# Designing a minibinder against an Aureivirga cache domain-containing protein

Target, a cache domain-containing protein from Aureivirga: MKRIFYLLIFISFISCIDDDDPAFEPVDFCPNYQICLKSSQIETLQNDLEKTRAHFDFYSTAEIVEFFKTKKEENPFLFILDSEGNVLIDNHTPYTEGQNLYESIDRITGSYYIQDIINSTSTLGENNWTSHFAENPSSEKLQQIYAIVSSIEKDGEKIIFGNKNFVEK

Starting binder: GKSKEEIVGEIKKVLNYVSNNLEQMSVEELKEALKEIQELLAELEQFAGEPDAQKPIAFVRQQIRELQDVIKEREQ

Co-folded model of the target and the binder:
């Protein structure tokens, strides 16, 4: 029985792969966070985002970064960027922390996913969902991740903050 | 009198202590922290007429509500 599907753009069923062709495994895209994330994941990411937003009403950006670096278990989905693409906090995929990812490319979609996040937060205070593929530290595989993101202005700077989680299978 | 910044700094110290030690604090210690935050909030509210004090005051009020909820849960 042949391997059932290959389709990069998902228009048709993938033709059967036989022994003479290179093996190909299609990338599963999940286009809608409400279909792909469990309701509990959505609720957690949304509620945690509002808690993070509230901290900016009291603390400086530097104090928030220092505070949340010690709270990785309590706030495991949090990430914070500046508008230049520097990763100030990334609790869920910590391998990104301290890097500038402005020109980083999603290896599956080819997108500049950090620029997409920054651009999706151009209206201060609005929440938006974004998606990209990233290495999941637990599985060591490239998996789809959804992030709810927002931005604020703090001390004359735009700060982007969000919560992200991998799609559970 | 204390400045607004000094009052905010004192509130930060108490909130950070509670956050870092929540699991180890007794109900009585949590109530003492709550009382201290409430007293500092009353001082901070003297600045409520200043535009930049409104959001900090609202944040501290929300933190008080959350701490009250933790205390209620533990008293069961």

All structures and effects on binding described here are computed predictions, and none is a measurement.

## Design 1

Is binding to the target predicted to be enhanced by the binder mutation L15I?

Result: No, essentially unaltered. L15, on the binder's first helix, only grazes target F58 and Y59, and the similarly hydrophobic isoleucine does the same. The starting binder remains the template, meaning the best design so far, on which each new one is built.

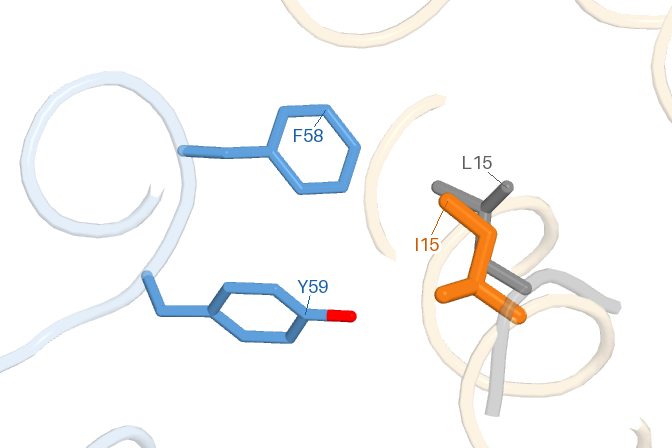
L15I beside target F58 and Y59, with the old side chain in gray, the new one in orange and target residues in blue. Each close-up shows one of several predicted models, with close polar atoms joined by dashes; some don't hold up in repeat predictions, and the text doesn't count them.

## Design 2

Relative to the template, would F59H be expected to raise or lower binding?

Result: Lower it greatly, most likely. Binder F59, on helix 3, lies against target A54, H55, F58 and Y59. With histidine there, no reliable binding arrangement emerges. A smaller, more polar ring probably suits this largely aromatic patch poorly. F59 stays.

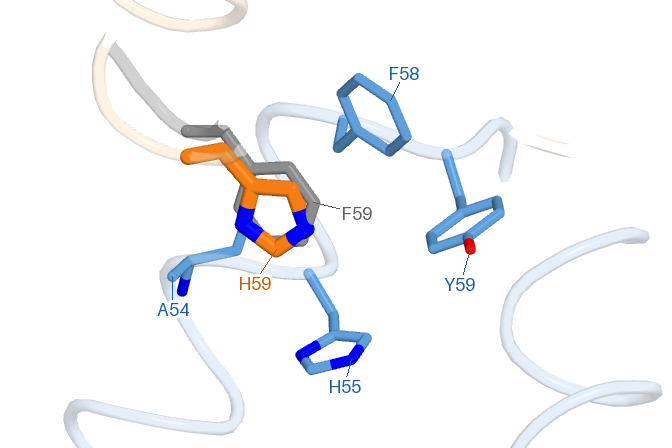
F59H with target A54, H55, F58 and Y59.

## Design 3

Does I11N/S19W strengthen predicted binding?

Result: No, modelled binding gets much weaker. On binder helix 1, N11 still meets target F58, but offers a polar amide in place of a hydrocarbon. W19 keeps the serine's contact with target F67 and loses its hydrogen bond to target K71. Binder K12 gains a hydrogen bond to the backbone of target F58. Either mutation could be responsible, and neither is kept.

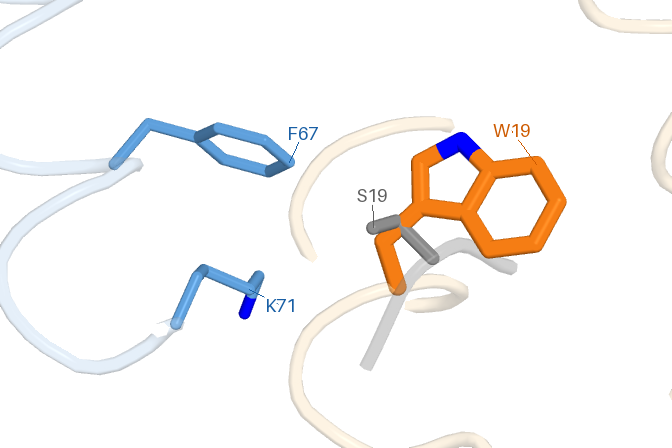
S19W with target F67 and K71.

## Design 4

If N20D/F59M were made, would you expect a stronger or weaker binder?

Result: Much weaker, by prediction. In the template, N20 on helix 1 hydrogen-bonds to target K71, and F59 covers the aromatic patch. The variant cannot be placed with confidence. Design 2 makes the loss of phenylalanine a plausible cause, though the two mutations are not separated here. Both are dropped.

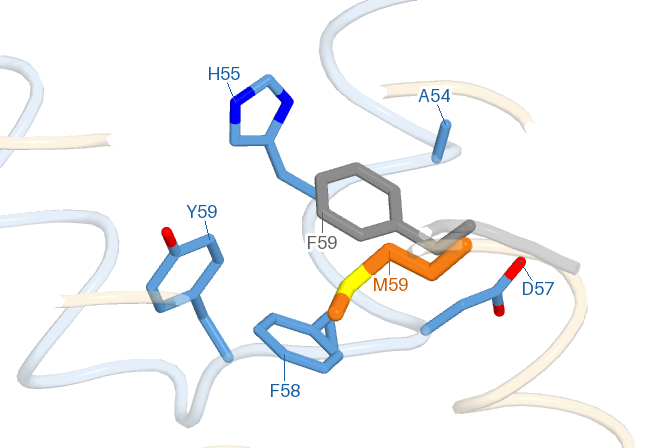
F59M laid onto the template's pose, with target A54, H55, D57, F58 and Y59.

## Design 5

Is predicted binding enhanced in the K12R/S19D variant?

Result: No, greatly diminished. Binder K12, on helix 1, rests against target F58, Y59 and E63 and forms a salt bridge with E63, while binder S19 touches target F67 and hydrogen-bonds to K71. Arginine keeps the charge but changes the shape, and aspartate brings a charge beside an aromatic ring. The variant has no dependable pose to show which matters. The template stands.

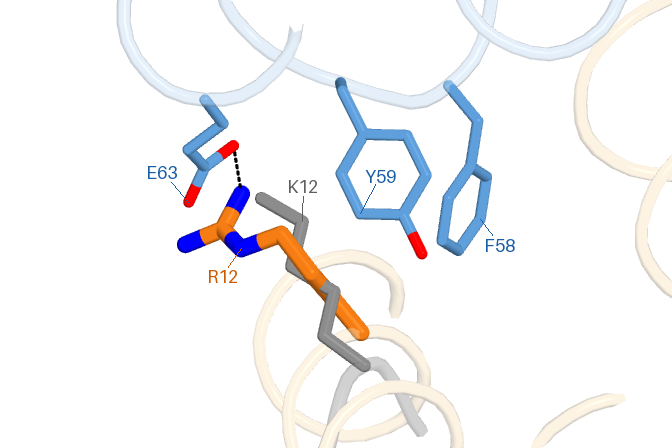
K12R with target F58, Y59 and E63.

## Design 6

Would K12R/L15E/P56E be expected to raise or lower binding relative to the template?

Result: Most likely lower it, by a wide margin. All three binder positions, including P56 on helix 3, border target F58. Two added carboxylates around that hydrophobic ring may be costly, but the variant's placement is uncertain and no single mutation can be blamed. None is carried forward.

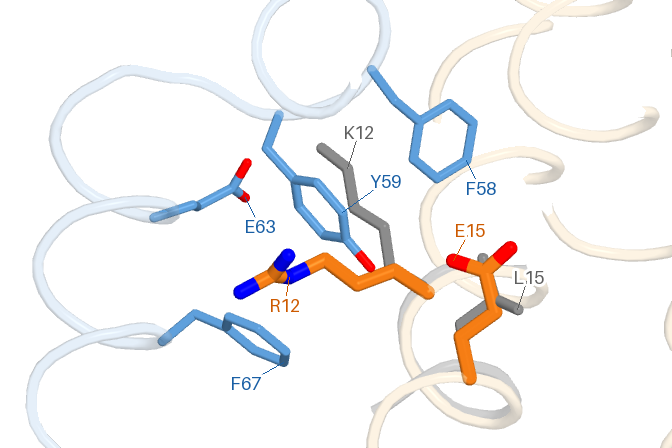
K12R and L15E laid onto the template's pose, with target F58, Y59, E63 and F67.

## Design 7

Does F59I/V60Y strengthen modelled binding to the target?

Result: No, it is predicted to get far weaker. These neighbours on binder helix 3 both contact target F58 in the template, and the variant finds no convincing pose. A ring at position 60 apparently cannot replace the one removed from 59, and tyrosine may also be too large for the valine's place. Both mutations are discarded.

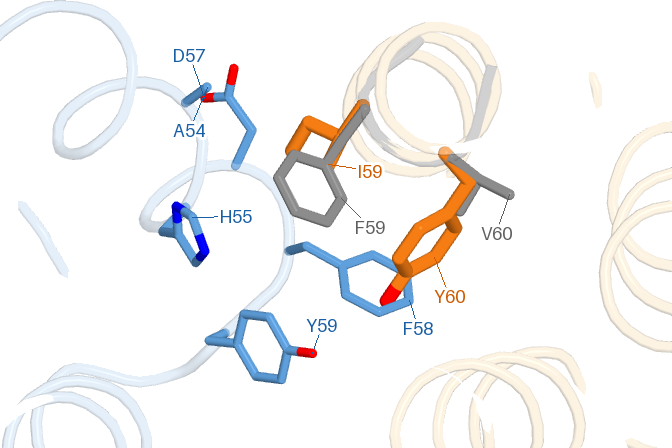
F59I/V60Y laid onto the template's pose, with target A54, H55, D57, F58 and Y59.

## Design 8

If L15D were made, would you predict a stronger or weaker binder?

Result: Neither; it is computed to be comparable. Where leucine made only glancing contact, D15 hydrogen-bonds to target Y59. Meanwhile binder N16 loses its hydrogen bond to that tyrosine, and binder S19 and N20 lose theirs to target K71. The gain and losses may cancel. The template keeps L15.

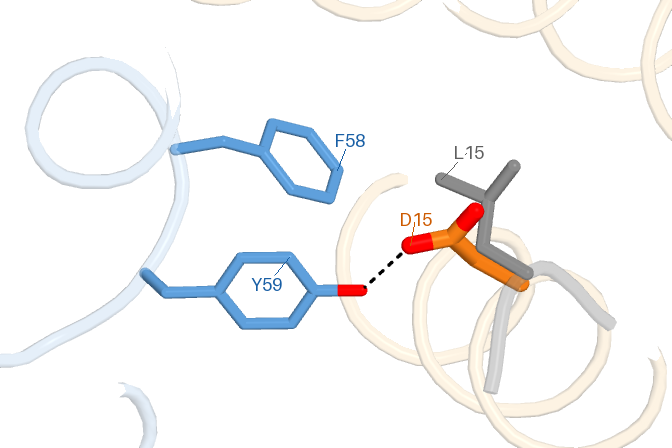
L15D with target F58 and Y59.

## Design 9

Is binding expected to be enhanced by K55S?

Result: No, sharply diminished. Binder K55, on helix 3, touches target D57, and so does serine, so the contacts do not explain the drop. Losing a positive charge near the aspartate is one possibility. K55 is retained.

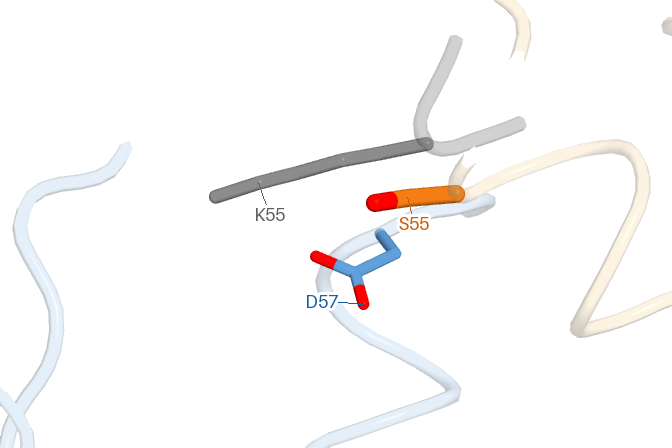
K55S with target D57.

## Design 10

Relative to the template, would L15H be expected to raise or lower binding?

Result: Raise it, most likely. Unlike the loosely engaged leucine, H15 hydrogen-bonds to target Y59 and sits against both Y59 and F67. Binder N16 trades its hydrogen bond to target Y59 for contact with F67, and binder S19 loses its bond to target K71. Since aspartate also bonded to the tyrosine without benefit, histidine's advantage plausibly comes from combining that bond with ring packing. This design becomes the template.

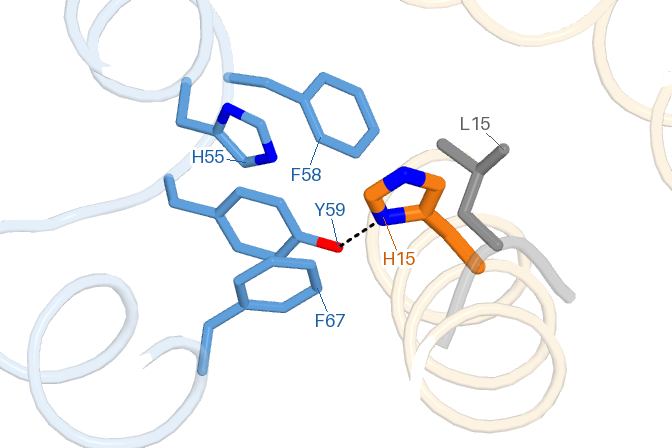
L15H with target H55, F58, Y59 and F67.

## Design 11

Does F59L strengthen the new template's predicted binding?

Result: No, computed binding gets much weaker. The phenylalanine's contacts with target A54, H55, F58 and Y59 give way to an uncertain pose. Leucine is hydrophobic and histidine is aromatic, yet each fares badly as a lone mutation, suggesting that this position needs a large, flat, nonpolar ring. F59 stays.

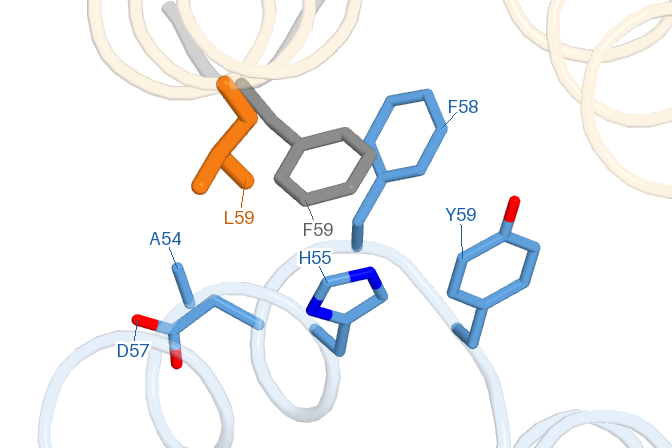
F59L with target A54, H55, D57, F58 and Y59.

## Design 12

With I11L/K12Q/K55P, would you expect a stronger or weaker binder?

Result: Far weaker, as modelled. The binder adopts a different pose. Its L11 meets target Y33, its Q12 touches target P31 and Y33 and hydrogen-bonds to the backbone of N32 and Y33, and its P55 lies against target I42, W129 and Y146. Removing the lysines beside target E63 and D57 may undermine the original arrangement, although the three mutations cannot be disentangled. The template is unchanged.

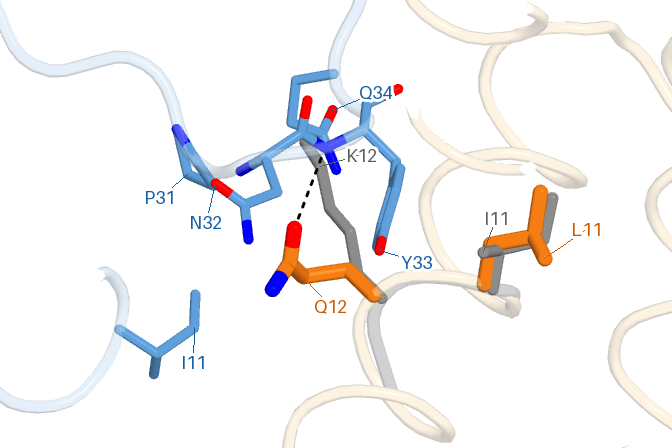
K12Q and I11L with target I11, P31, N32, Y33 and Q34, the template laid onto the variant's pose.

## Design 13

Is modelled binding enhanced in the K12R/F59Q variant?

Result: No, diminished. The pose changes again. Binder R12 contacts target R53, D57 and I152, forming a salt bridge with D57 but approaching the like charge of R53. Binder Q59 hydrogen-bonds to target K154 instead of covering the aromatic patch. The decline fits the earlier replacements of F59, though K12R may contribute. Neither is kept.

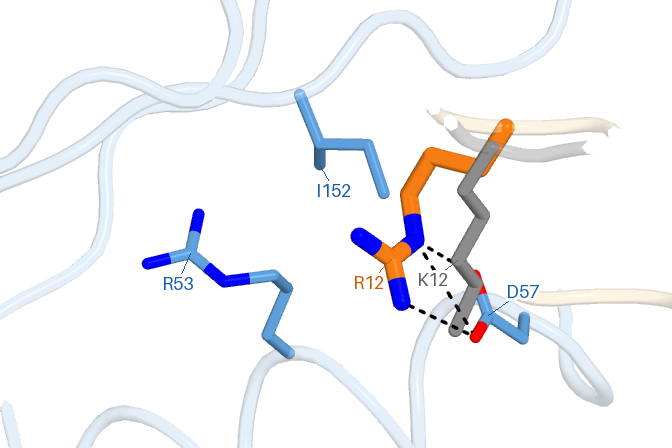
K12R with target R53, D57 and I152, the template laid onto the variant's pose.

## Design 14

Would N16F/E23K be expected to raise or lower binding relative to the template?

Result: Raise it, most likely. Binder N16 touches only target F67, whereas F16 spreads across target Y59, E66 and F67. Farther along helix 1, E23 has no lasting target contact, but K23 forms a salt bridge with target E73. Broader packing and complementary charge may both help, and the pair enters the template together.

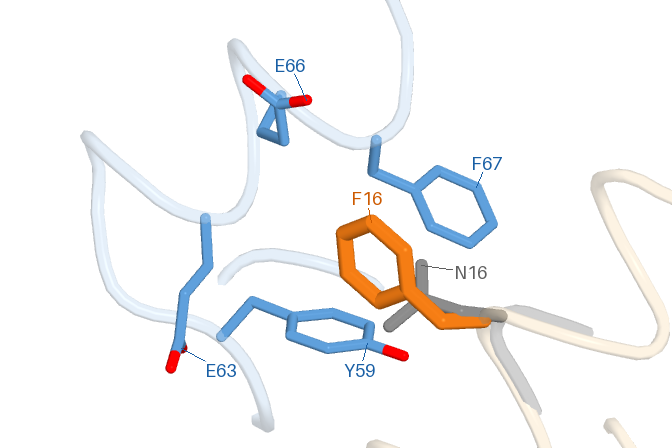
N16F with target Y59, E63, E66 and F67.

## Design 15

Does F16W/N20D/K35Q strengthen predicted binding?

Result: Yes, it is expected to strengthen it. The larger ring of binder W16 keeps the phenylalanine's contacts and also reaches target E63. Binder D20 replaces the asparagine's hydrogen bond to target K71 with a salt bridge, and hydrogen-bonds to target T70. Position 35, on binder helix 2, has no persistent target contact before or after. The contacts point to positions 16 and 20 without isolating either. All three mutations join the template.

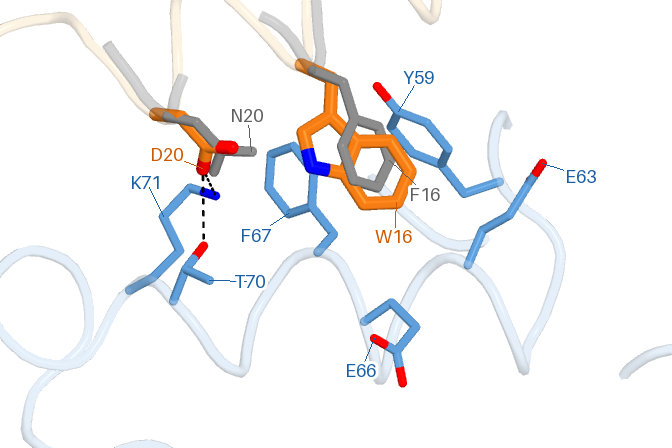
F16W and N20D with target Y59, E63, E66, F67, T70 and K71.

## Design 16

If H15L were made, would you predict a stronger or weaker binder?

Result: Weaker, by prediction. The restored leucine merely brushes target F58 and Y59, giving up the histidine's hydrogen bond to Y59 and its packing against Y59 and F67. Histidine thus appears to remain useful among its new neighbours, and the template keeps it.

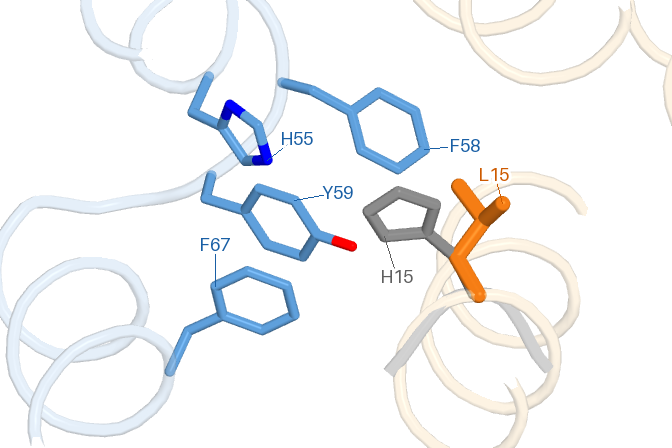
H15L with target H55, F58, Y59 and F67.

## What the predictions favor

The best binder overall is Design 15, which carries L15H/N16W/N20D/E23K/K35Q relative to the start. It is predicted to bind far better than the starting binder, and its interface is modelled with confidence.

Final sequence: GKSKEEIVGEIKKVHWYVSDNLKQMSVEELKEALQEIQELLAELEQFAGEPDAQKPIAFVRQQIRELQDVIKEREQ

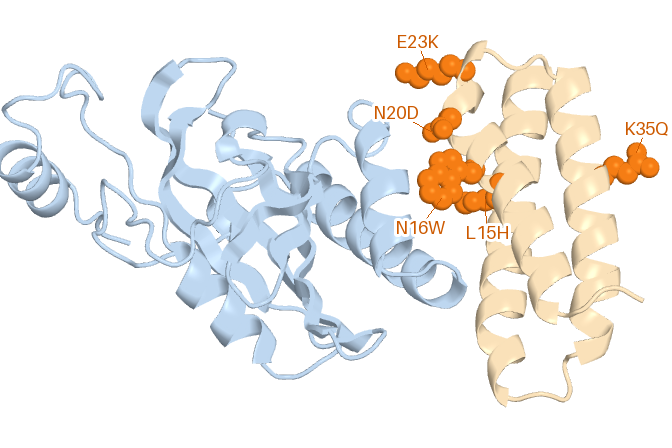
The whole final complex, with the target in pale blue, the binder in pale orange and side chains that differ from the start as orange spheres.

The predictions favor a binder that covers the target's F58, Y59 and F67 using helices 1 and 3. Nonpolar binder residues V8, I11, P56, F59 and V60 gather around target F58. Phenylalanine is preferred at binder position 59, where every design with a replacement fares worse. Against target Y59 and F67, the favored side chains are a ring that can also hydrogen-bond at binder position 15 and a large aromatic at 16, with serine retained at 19.

Around this core, the predictions favor complementary charges: binder K12 with target E63, binder D20 with target K71, binder K23 with target E73, and binder K55 beside target D57. Of these, only K55 is tested alone.

They disfavor replacing binder F59, shortening K55 to serine, or returning H15 to leucine. More tentatively, because the evidence comes from combined mutations, they also disfavor altering binder K12 or putting polar side chains at binder positions 11 and 56, next to target F58.